The starting design is an antibody Fv set against a DUF6504 domain-containing protein from Eubacteriales.

Target: MTKLYRSPVQVELDANKQPKRFRWLGRWYRIFNCAVYEEAQYWWSRFREPEPVRYRCETYQGLVCDLYYEKAPGTWILERVWD

Starting Fv: VH: QVQLVQSGAEVKKPGASVKVSCKASGYTSTSYDAQWVRQAPGQGLEWMGEIYIKPGATEYTENFKDRVTMTRDTSTSTVYMELSSLRSEDTAVYYCARYLIDLEKGTLYSVWGQGTLVTVSS VL: DIQMTQSPSSLSASVGDRVTITCGASENIDDDLNWYQQKPGKAPKLLIYGADTLVDGVPSRFSGSGSGTDFTLTISSLQPEDFATYYCQNTKSDVYTFGQGTKVEIK

Backbone model:
């Protein structure tokens, strides 16, 4: 099962601008696998503002989560924690 | 309720090895990450390293990297810390610990084993 | 590795006193700092994470402050059960170094 959040988190990027680790509730989670994913394209999507780039991340500590970057205001968001 | 139970006290001679176990209960999975911290008598806490859920992944301090090995047995929900080439200054209480998120409250908490005294003497 | 230096090494205080313990980091660790309480013969207990966030169930007389390299643990009104040794810990790096500890004795 999953738990939905909208928590601002601090993210450190690697040299390729991919998430390397993130900080949530006082703990850093080191990412070893991080994949960009997109929602299915719909006919109306070209009339909406671009969706943020989303990452599905696996961490050394076992947390599996979804992160995305909001350009305005320029923050990373922890959107989902997978159980 | 998550609990960490460690193996019993050990007495070793210099040059020997010791393997301390830390068994978890209250998890829905047989794999878990763990940190190891030791404390010599009358001294402060010393962080030794961490074994991650990611298979084969560990992190050790420079002080221990050449002598410590952390492993797990997923069939028994147990992690191990093995310290080799023991010296008298390795006499300490060895703790395993884990940090968890209470997803309902959105808070961090920690769980510690009871500690394992390892005495290294001639 | 990041070095953590606590001050003082020990102190004596009376019940009701305000107690302040400091912790210095050898480099910037933002607010990635934990505080622990340890009573004799017991495992450490996490009091504060993220420099200023109390763990659930920790009495409100405990508070943490600071960022960067300088951090403070404050006990606003010392109680008899607060006799313990207190440790800070860096959590910014992948090596989670502790300070050397501060022993608090109740007069």
């Amino acid at each position: 099962m999953t738990k939905l959040y909208r928590s601002p988190v601090q993210v450190e990027l690697d040299a390729n601008k991919q998430p390397k680790r993130f900080r949530w509730l006082g703990r850093w989670y080191r990412i070893f696998n991080c994949a960009v994913y997109e929602e299915a394209q719909y006919w109306w999507s070209r009339f909406r503002e671009p969706e943020p780039v989303r990452y599905r991340c696996e961490t050394y500590q076992g947390l599996v989560c979804d992160l995305y970057y909001e350009k305005a205001p320029g923050t990373w968001i922890l959107e989902r924690v997978w159980d | 309720q998550v609990q960490l139970v460690q193996s019993g006290a050990e007495v070793k001679k210099p040059g020997a090895s010791v393997k301390v176990s830390c068994k978890a209960s209250g998890y829905t999975s047989t794999s878990y990450d763990a940190q190891w911290v030791r404390q010599a008598p009358g001294q402060g806490l010393e962080w030794m390293g961490e074994i991650y859920i990611k298979p084969g992944a560990t992190e050790y301090t420079e002080n221990f990297k050449d002598r410590v090995t952390m492993t797990r047995d997923t069939s028994t929900s147990t992690v191990y810390m093995e310290l080799s080439s023991l010296r008298s200054e390795d006499t300490a209480v060895y703790y395993c610990a884990r940090y968890l998120i209470d997803l309902e409250k959105g808070t961090l908490y920690s769980v510690w084993g009871q500690g394992t005294l390892v005495t290294v003497s001639s | 590795d990041i070095q953590m230096t606590q001050s003082p090494s020990s102190l004596s205080a009376s019940v009701g006193d305000r107690v302040t313990i400091t912790c210095g980091a050898s480099e910037n660790i933002d607010d990635d700092l934990n505080w622990y309480q340890q009573k004799p013969g017991k495992a450490p207990k996490l009091l504060i994470y993220g420099a200023d966030t109390l763990v659930d169930g920790v009495p409100s007389r405990f508070s943490g402050s600071g960022s960067g390299t300088d951090f403070t643990l404050t006990i606003s009104s010392l109680q008899p059960e607060d006799f313990a040794t207190y440790y800070c810990q860096n959590t910014k790096s992948d090596v989670y170094t502790f300070g050397q500890g501060t022993k608090v004795e109740i007069k």

H: and L: mark the binder's heavy and light chains, each numbered sequentially, and target residues have no prefix. The structures are predicted, and every effect on binding comes from a model's assessment of the interface, not from experiment.

The Fv sits across arginine-rich strands. H:D33 and H:E50 form salt bridges with R27, H:E59 and L:D94 with R30, and L:D31 and L:D32 with R23. CDR-H2 lies along the loop bearing Y60 and Q61, while CDR-H3 covers W24 and L25 and reaches K3 and Y5. Each variant is built on the best design so far, the reference.

## Variant 1

With H:E50->Y and H:Y52->K, the binder's predicted hold on the target is far weaker. The model cannot place the complex reliably. The substitutions remove a carboxylate from R27 and put a positive charge where an aromatic ring lay against R30, Y60 and Q61. Either could plausibly hurt on so basic a surface.

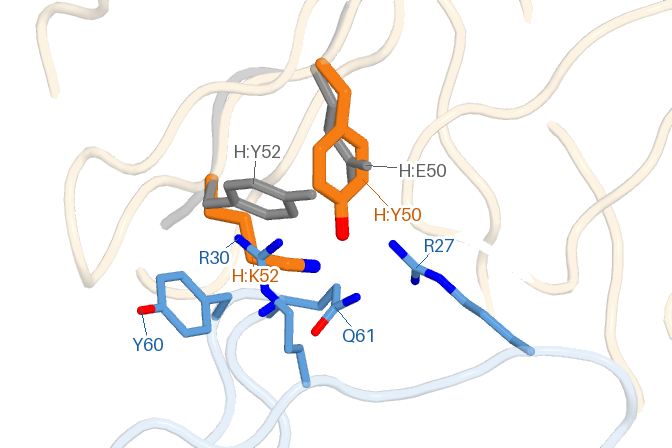
H:E50->Y and H:Y52->K laid onto the reference pose near R27, R30, Y60 and Q61, with old side chains gray, new ones orange and target residues blue. These views use one predicted model apiece and draw its polar contacts as dashes; the text goes by what most predictions agree on, which may be fewer bonds.

## Variant 2

Following H:G106->E and L:K92->R, predicted affinity increases. In CDR-H3, the glycine only grazed L25, whereas glutamate rests against Y5. In CDR-L3, arginine keeps the backbone hydrogen bond to R21, despite their like charges, and adds a salt bridge to E12. Either new contact could account for the gain. Both substitutions enter the reference.

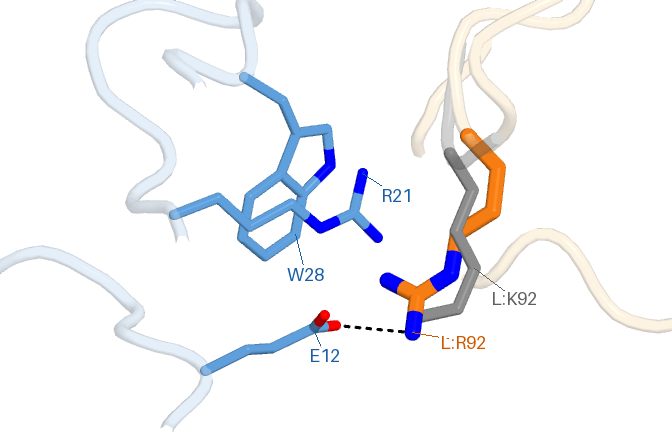
L:K92->R with E12, R21 and W28.

## Variant 3

The substitutions are H:Y32->S, H:Y52->H and H:L103->I, and the computed outcome is a decline in binding. Histidine hydrogen-bonds to R30 and stays against Y60 but loses Q61. Isoleucine leans on K3 instead of W24, and serine just brushes Q61. Reduced aromatic and hydrophobic contact may be the cost.

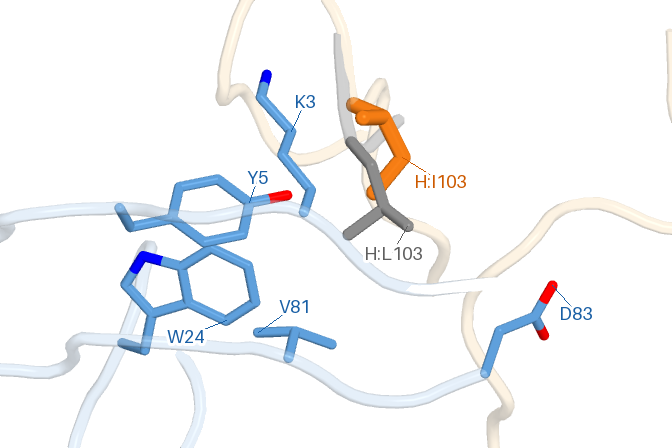
H:L103->I with K3, Y5, W24, V81 and D83.

## Variant 4

For H:Y99->F with H:I101->L, the prediction is essentially no change in binding. Phenylalanine loses the side-chain contact with R27 but keeps the backbone hydrogen bond. Leucine covers W24 and L25 as isoleucine did, suggesting that this hydrophobic patch accepts either shape.

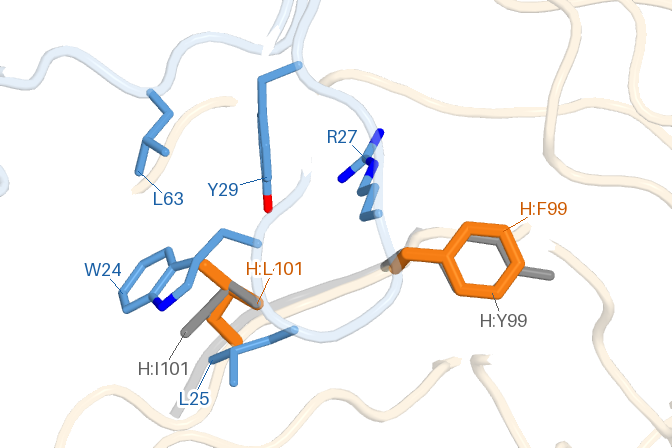
H:Y99->F and H:I101->L with W24, L25, R27 and Y29.

## Variant 5

The binder with H:Y99->F, H:L103->I and L:D31->N roughly matches the reference in predicted binding. Phenylalanine stays against R27 this time, so the tyrosine hydroxyl looks dispensable. Asparagine gives up the R23 salt bridge but retains the backbone bond. Isoleucine again trades W24 for K3, which makes it a less likely cause of the decline in variant 3.

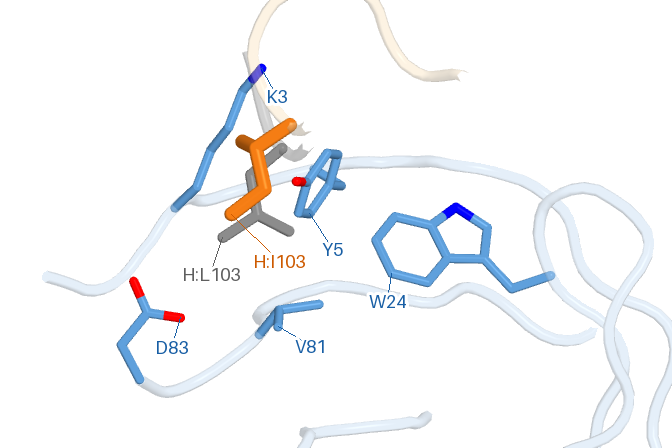
H:L103->I among K3, Y5, W24, V81 and D83.

## Variant 6

With H:D33->R and L:D31->G, the complex is predicted to form far less readily. No dependable arrangement emerges. Both aspartates were paired with arginines, and H:D33 also touched Q61. The charge reversal facing R27 is the stronger suspect, since losing the charge of L:D31 was just tolerated.

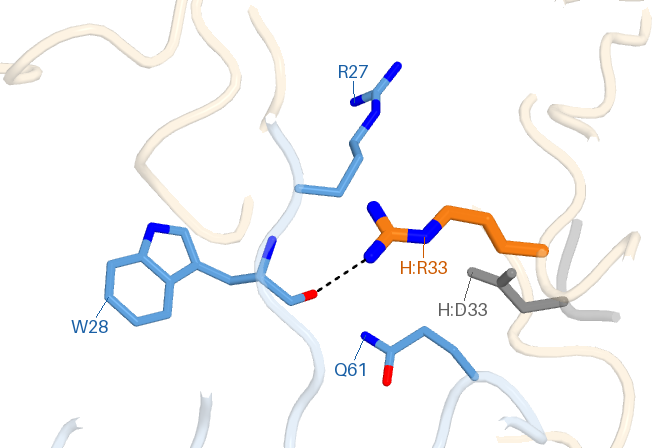
H:D33->R with R27, W28 and Q61.

## Variant 7

In the L:D31->N, L:D94->S variant, the modelled hold is about the same. Asparagine hydrogen-bonds to R23 in place of the salt bridge, and serine lets go of R30. Elsewhere, H:E106 picks up S7 and W24 while H:L103 loses its bond to K3. These aspartates may be expendable because L:D32 and H:E59 serve the same arginines.

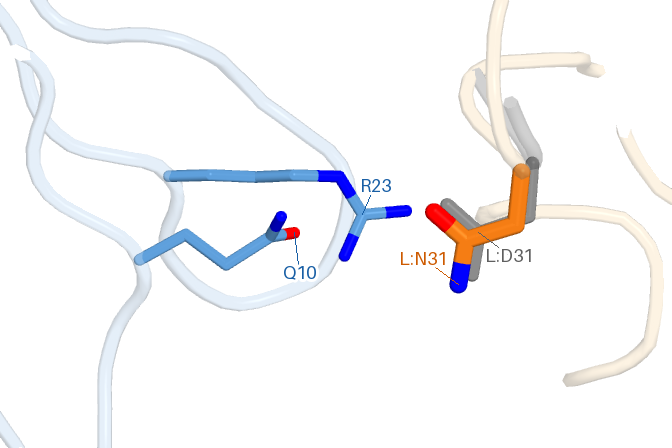
L:D31->N with Q10 and R23.

## Variant 8

After H:I101->W and L:R92->I, predicted affinity falls sharply. The model finds no convincing placement. Tryptophan may be too bulky for the spot against W24 and L25, and isoleucine cannot form the salt bridge to E12. The two effects cannot be separated here.

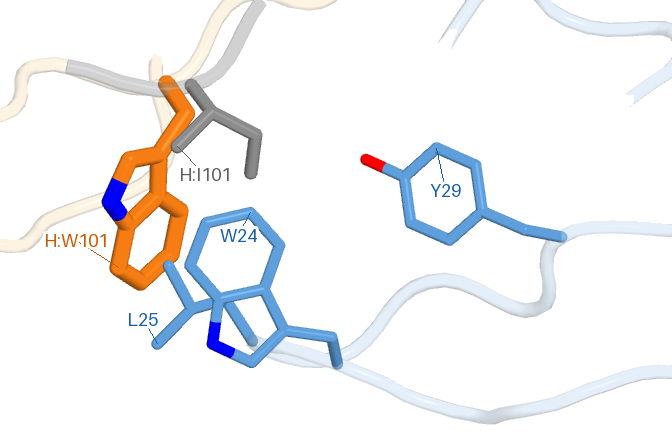
H:I101->W laid onto the reference pose near W24, L25 and Y29.

## Variant 9

Here the binder takes H:Y52->F, L:D31->G and L:D94->N, with little change in computed binding. Phenylalanine preserves the contacts with R30, Y60 and Q61, so the ring appears sufficient. Glycine hardly reaches R23, and asparagine touches R30 without a salt bridge. L:D32 also loses its packing against R23, and H:L103 its bond to K3. That glycine is tolerated further implicates H:D33->R in variant 6.

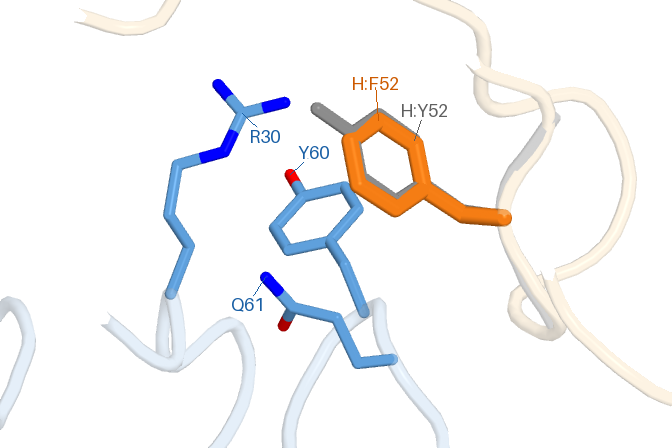
H:Y52->F with R30, Y60 and Q61.

## Variant 10

For H:D33->Y with L:Y49->F, expect much worse binding. The framework phenylalanine still lies against L25 and G26. Tyrosine keeps touching Q61 but offers R27 a hydrogen bond instead of a salt bridge. Nearby, the backbone bonds from H:K54 to Y60 and H:Y99 to R27 disappear, as does the H:Y52 contact with Q61. A large neutral ring replacing H:D33 probably unsettles its neighbours.

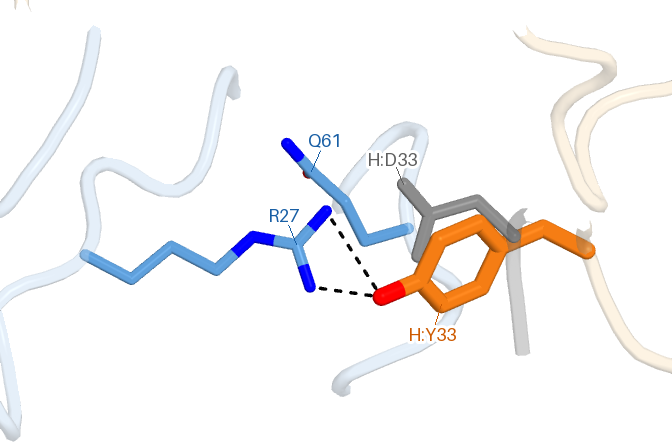
H:D33->Y with R27 and Q61.

## Variant 11

The binder carrying H:D33->Y, H:K54->Y and L:Y49->L is predicted to underperform the reference. Again the H:D33 salt bridge and the H:Y99 bond to R27 go. H:Y54 still lies against F32 and Y60 but lacks the backbone bond, and leucine scarcely reaches L25 and G26. H:L103 leaves W24 and loses its bond to K3, though it still touches that residue. New hydrogen bonds from H:E106 to S7 and W24 might explain why the decline is milder than in variant 10.

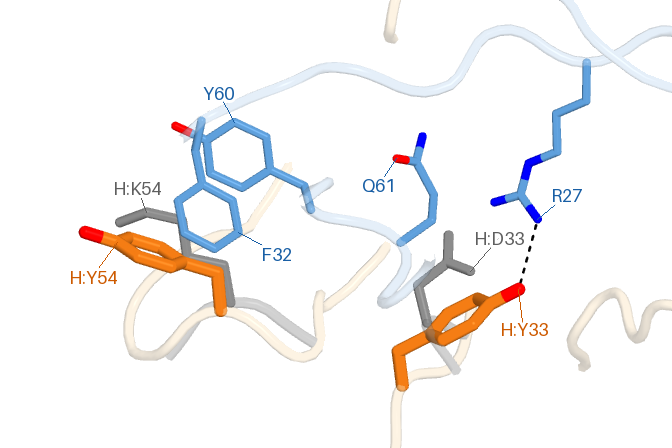
H:D33->Y and H:K54->Y with R27, F32, Y60 and Q61.

## Variant 12

Given H:I101->L and L:D32->Q, the modelled complex forms much less readily. Leucine keeps its contacts and was tolerated in variant 4, which points to glutamine. It still touches R23, hydrogen-bonds to W28 and even gains a bond to Q10, but the R23 salt bridge is gone. L:D31 also loses its backbone bond to R23, and H:D33 its contact with Q61.

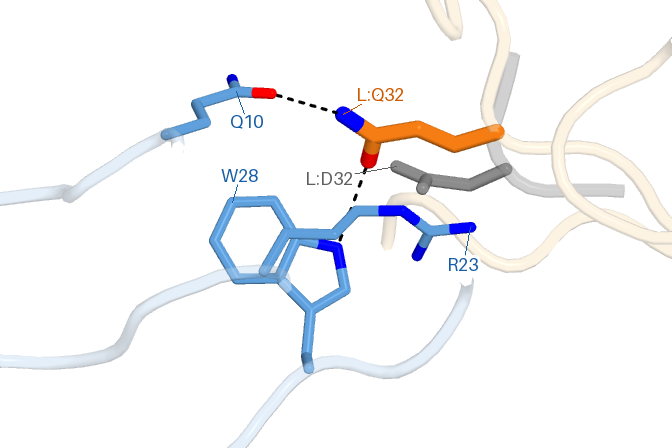
L:D32->Q with Q10, R23 and W28.

## Variant 13

With H:E106->L, L:D31->Y and L:D32->E, the predicted hold is far weaker. Leucine extends the Y5 contact to W24 and L25, and glutamate keeps the aspartate's interactions with R23 and W28. Tyrosine loses both the salt bridge and backbone bond to R23, but so did glycine, harmlessly. The contacts don't explain a drop this large, though crowding in CDR-L1 is possible.

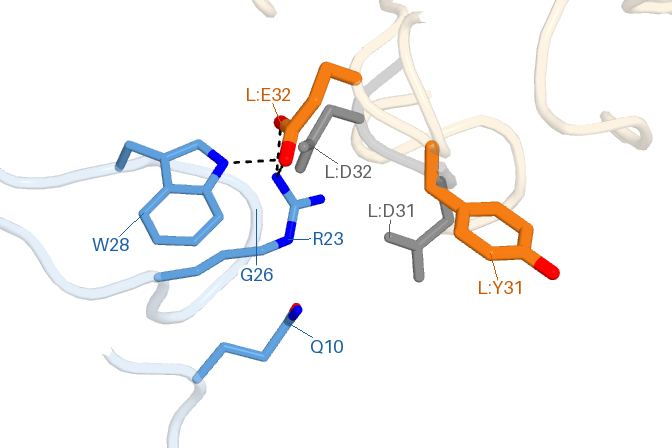
L:D31->Y and L:D32->E with Q10, R23, G26 and W28.

## Variant 14

Following H:S31->K, L:D32->E and L:G50->F, computed affinity decreases. Lysine stays clear of the target. Phenylalanine spreads over R23, G26, R27 and W28, where glycine only grazed R23. Glutamate keeps W28 but switches its salt bridge to R21 and approaches the like-charged E12, as does L:D30. H:L108 gains G26 and R27, but H:E50 loses R27, H:Y52 loses R30 and H:D33 loses Q61. The added bulk seems to shift the interface.

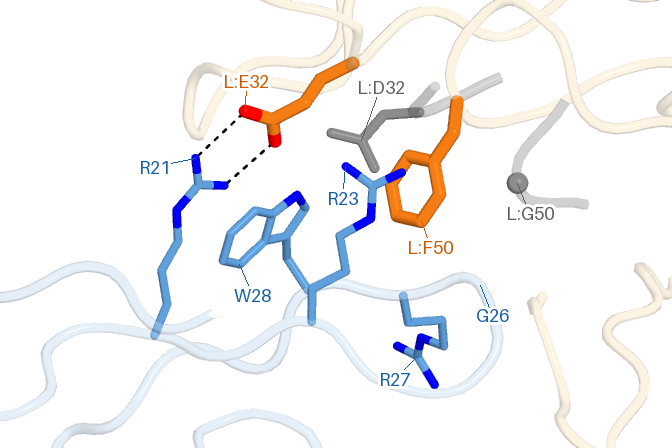
L:D32->E and L:G50->F with R21, R23, G26, R27 and W28.

## Variant 15

The substitutions H:Y52->F, H:E106->P and L:Y96->E bring a predicted improvement in binding. Phenylalanine keeps the tyrosine's contacts, and L:E96 makes no lasting contact. Proline lies against W24 and L25 as well as Y5. H:E104 gains a salt bridge to K3, while H:Y99 and H:L103 lose their backbone bonds to R27 and K3.

Leucine reached the same residues in variant 13, so contact alone is no guarantee. Proline may also shape CDR-H3, and L:E96 may suit the basic surface from a distance, but neither is isolated. All three substitutions join the reference.

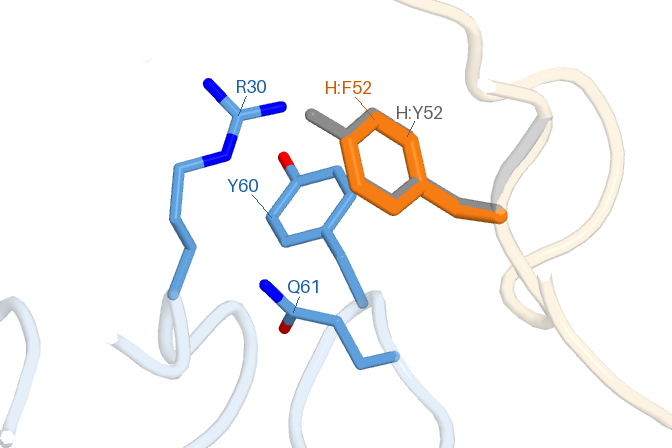
H:Y52->F against R30, Y60 and Q61.

## Variant 16

For H:I101->V with L:V95->I, the model suggests no real change in binding. Valine still reaches W24 and L25, consistent with a site that accepts modest aliphatic side chains. Neither residue at L:95 engages the target persistently.

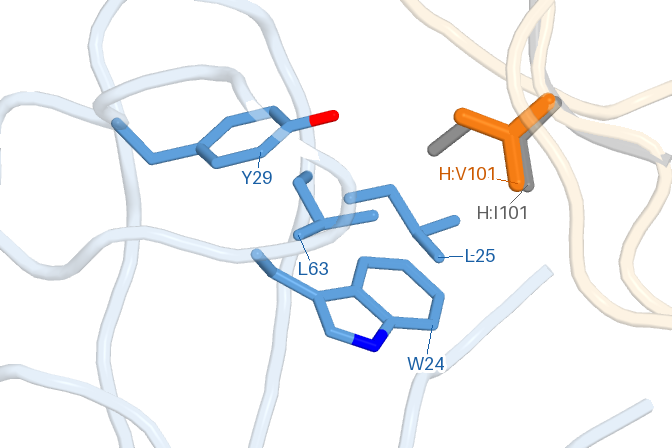
H:I101->V with W24, L25, Y29 and L63.

## Variant 17

The binder with H:S31->K and H:S110->A is predicted to bind about as well as the reference. Although both positions are in CDRs, neither holds a contact before or after, which probably explains the indifference.

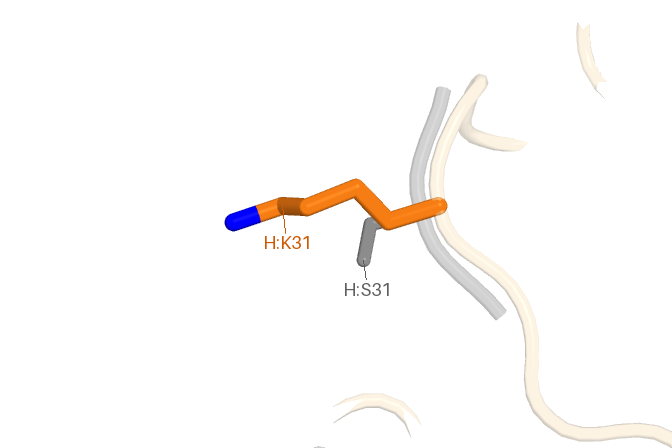
H:S31->K, with no target residue close enough to draw.

## Variant 18

With H:S31->K and L:D30->G, the complex is expected to form about as readily. Lysine again stays off the target, and glycine gives up a marginal contact with Q10. The neighbouring L:D31 loses its R23 salt bridge, a loss tolerated before.

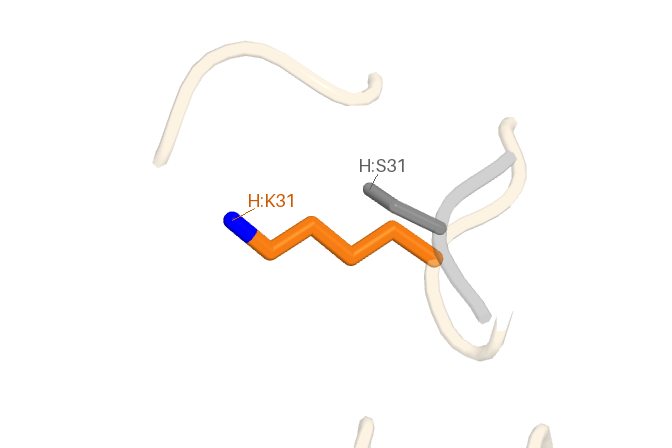
H:S31->K, too far from the target for any of its residues to appear.

## What the target favors

Variant 15 is the best design, with a confidently modelled interface and far better predicted binding than the start. It differs by H:Y52->F, H:G106->P, L:K92->R and L:Y96->E.

Final Fv: VH: QVQLVQSGAEVKKPGASVKVSCKASGYTSTSYDAQWVRQAPGQGLEWMGEIFIKPGATEYTENFKDRVTMTRDTSTSTVYMELSSLRSEDTAVYYCARYLIDLEKPTLYSVWGQGTLVTVSS VL: DIQMTQSPSSLSASVGDRVTITCGASENIDDDLNWYQQKPGKAPKLLIYGADTLVDGVPSRFSGSGSGTDFTLTISSLQPEDFATYYCQNTRSDVETFGQGTKVEIK

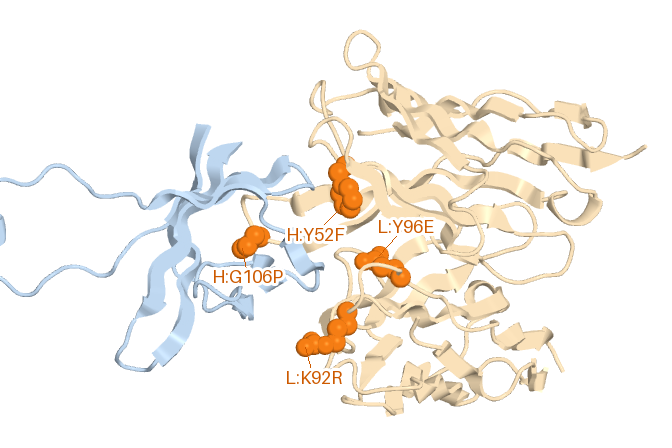
The final complex, with the target pale blue, the binder pale orange and side chains that differ from the start as orange spheres.

The predictions favor short acidic side chains at H:33, facing R27, and at L:32, facing R23 and W28. Every variant replacing either aspartate fares worse, even with glutamate at L:32, although each includes other substitutions. H:E50 at R27 also looks worth keeping, on thinner evidence, whereas the charges of L:D31 and L:D94 appear optional.

Around these, the model prefers tyrosine or phenylalanine at H:52 against R30, Y60 and Q61, with the CDR-H2 backbone bonded to Y60. It accepts isoleucine, leucine or valine at H:101 over W24 and L25. Proline at H:106, against Y5, W24 and L25, and arginine at L:92, reaching E12, each arrive as part of a predicted gain.

The predictions argue against positive charge facing R27 or R30, and against large rings at H:33, H:101, L:31 or L:50, all seen only in combinations. Extra contacts seem to help little when they come at the expense of the salt bridges to R27 and R23.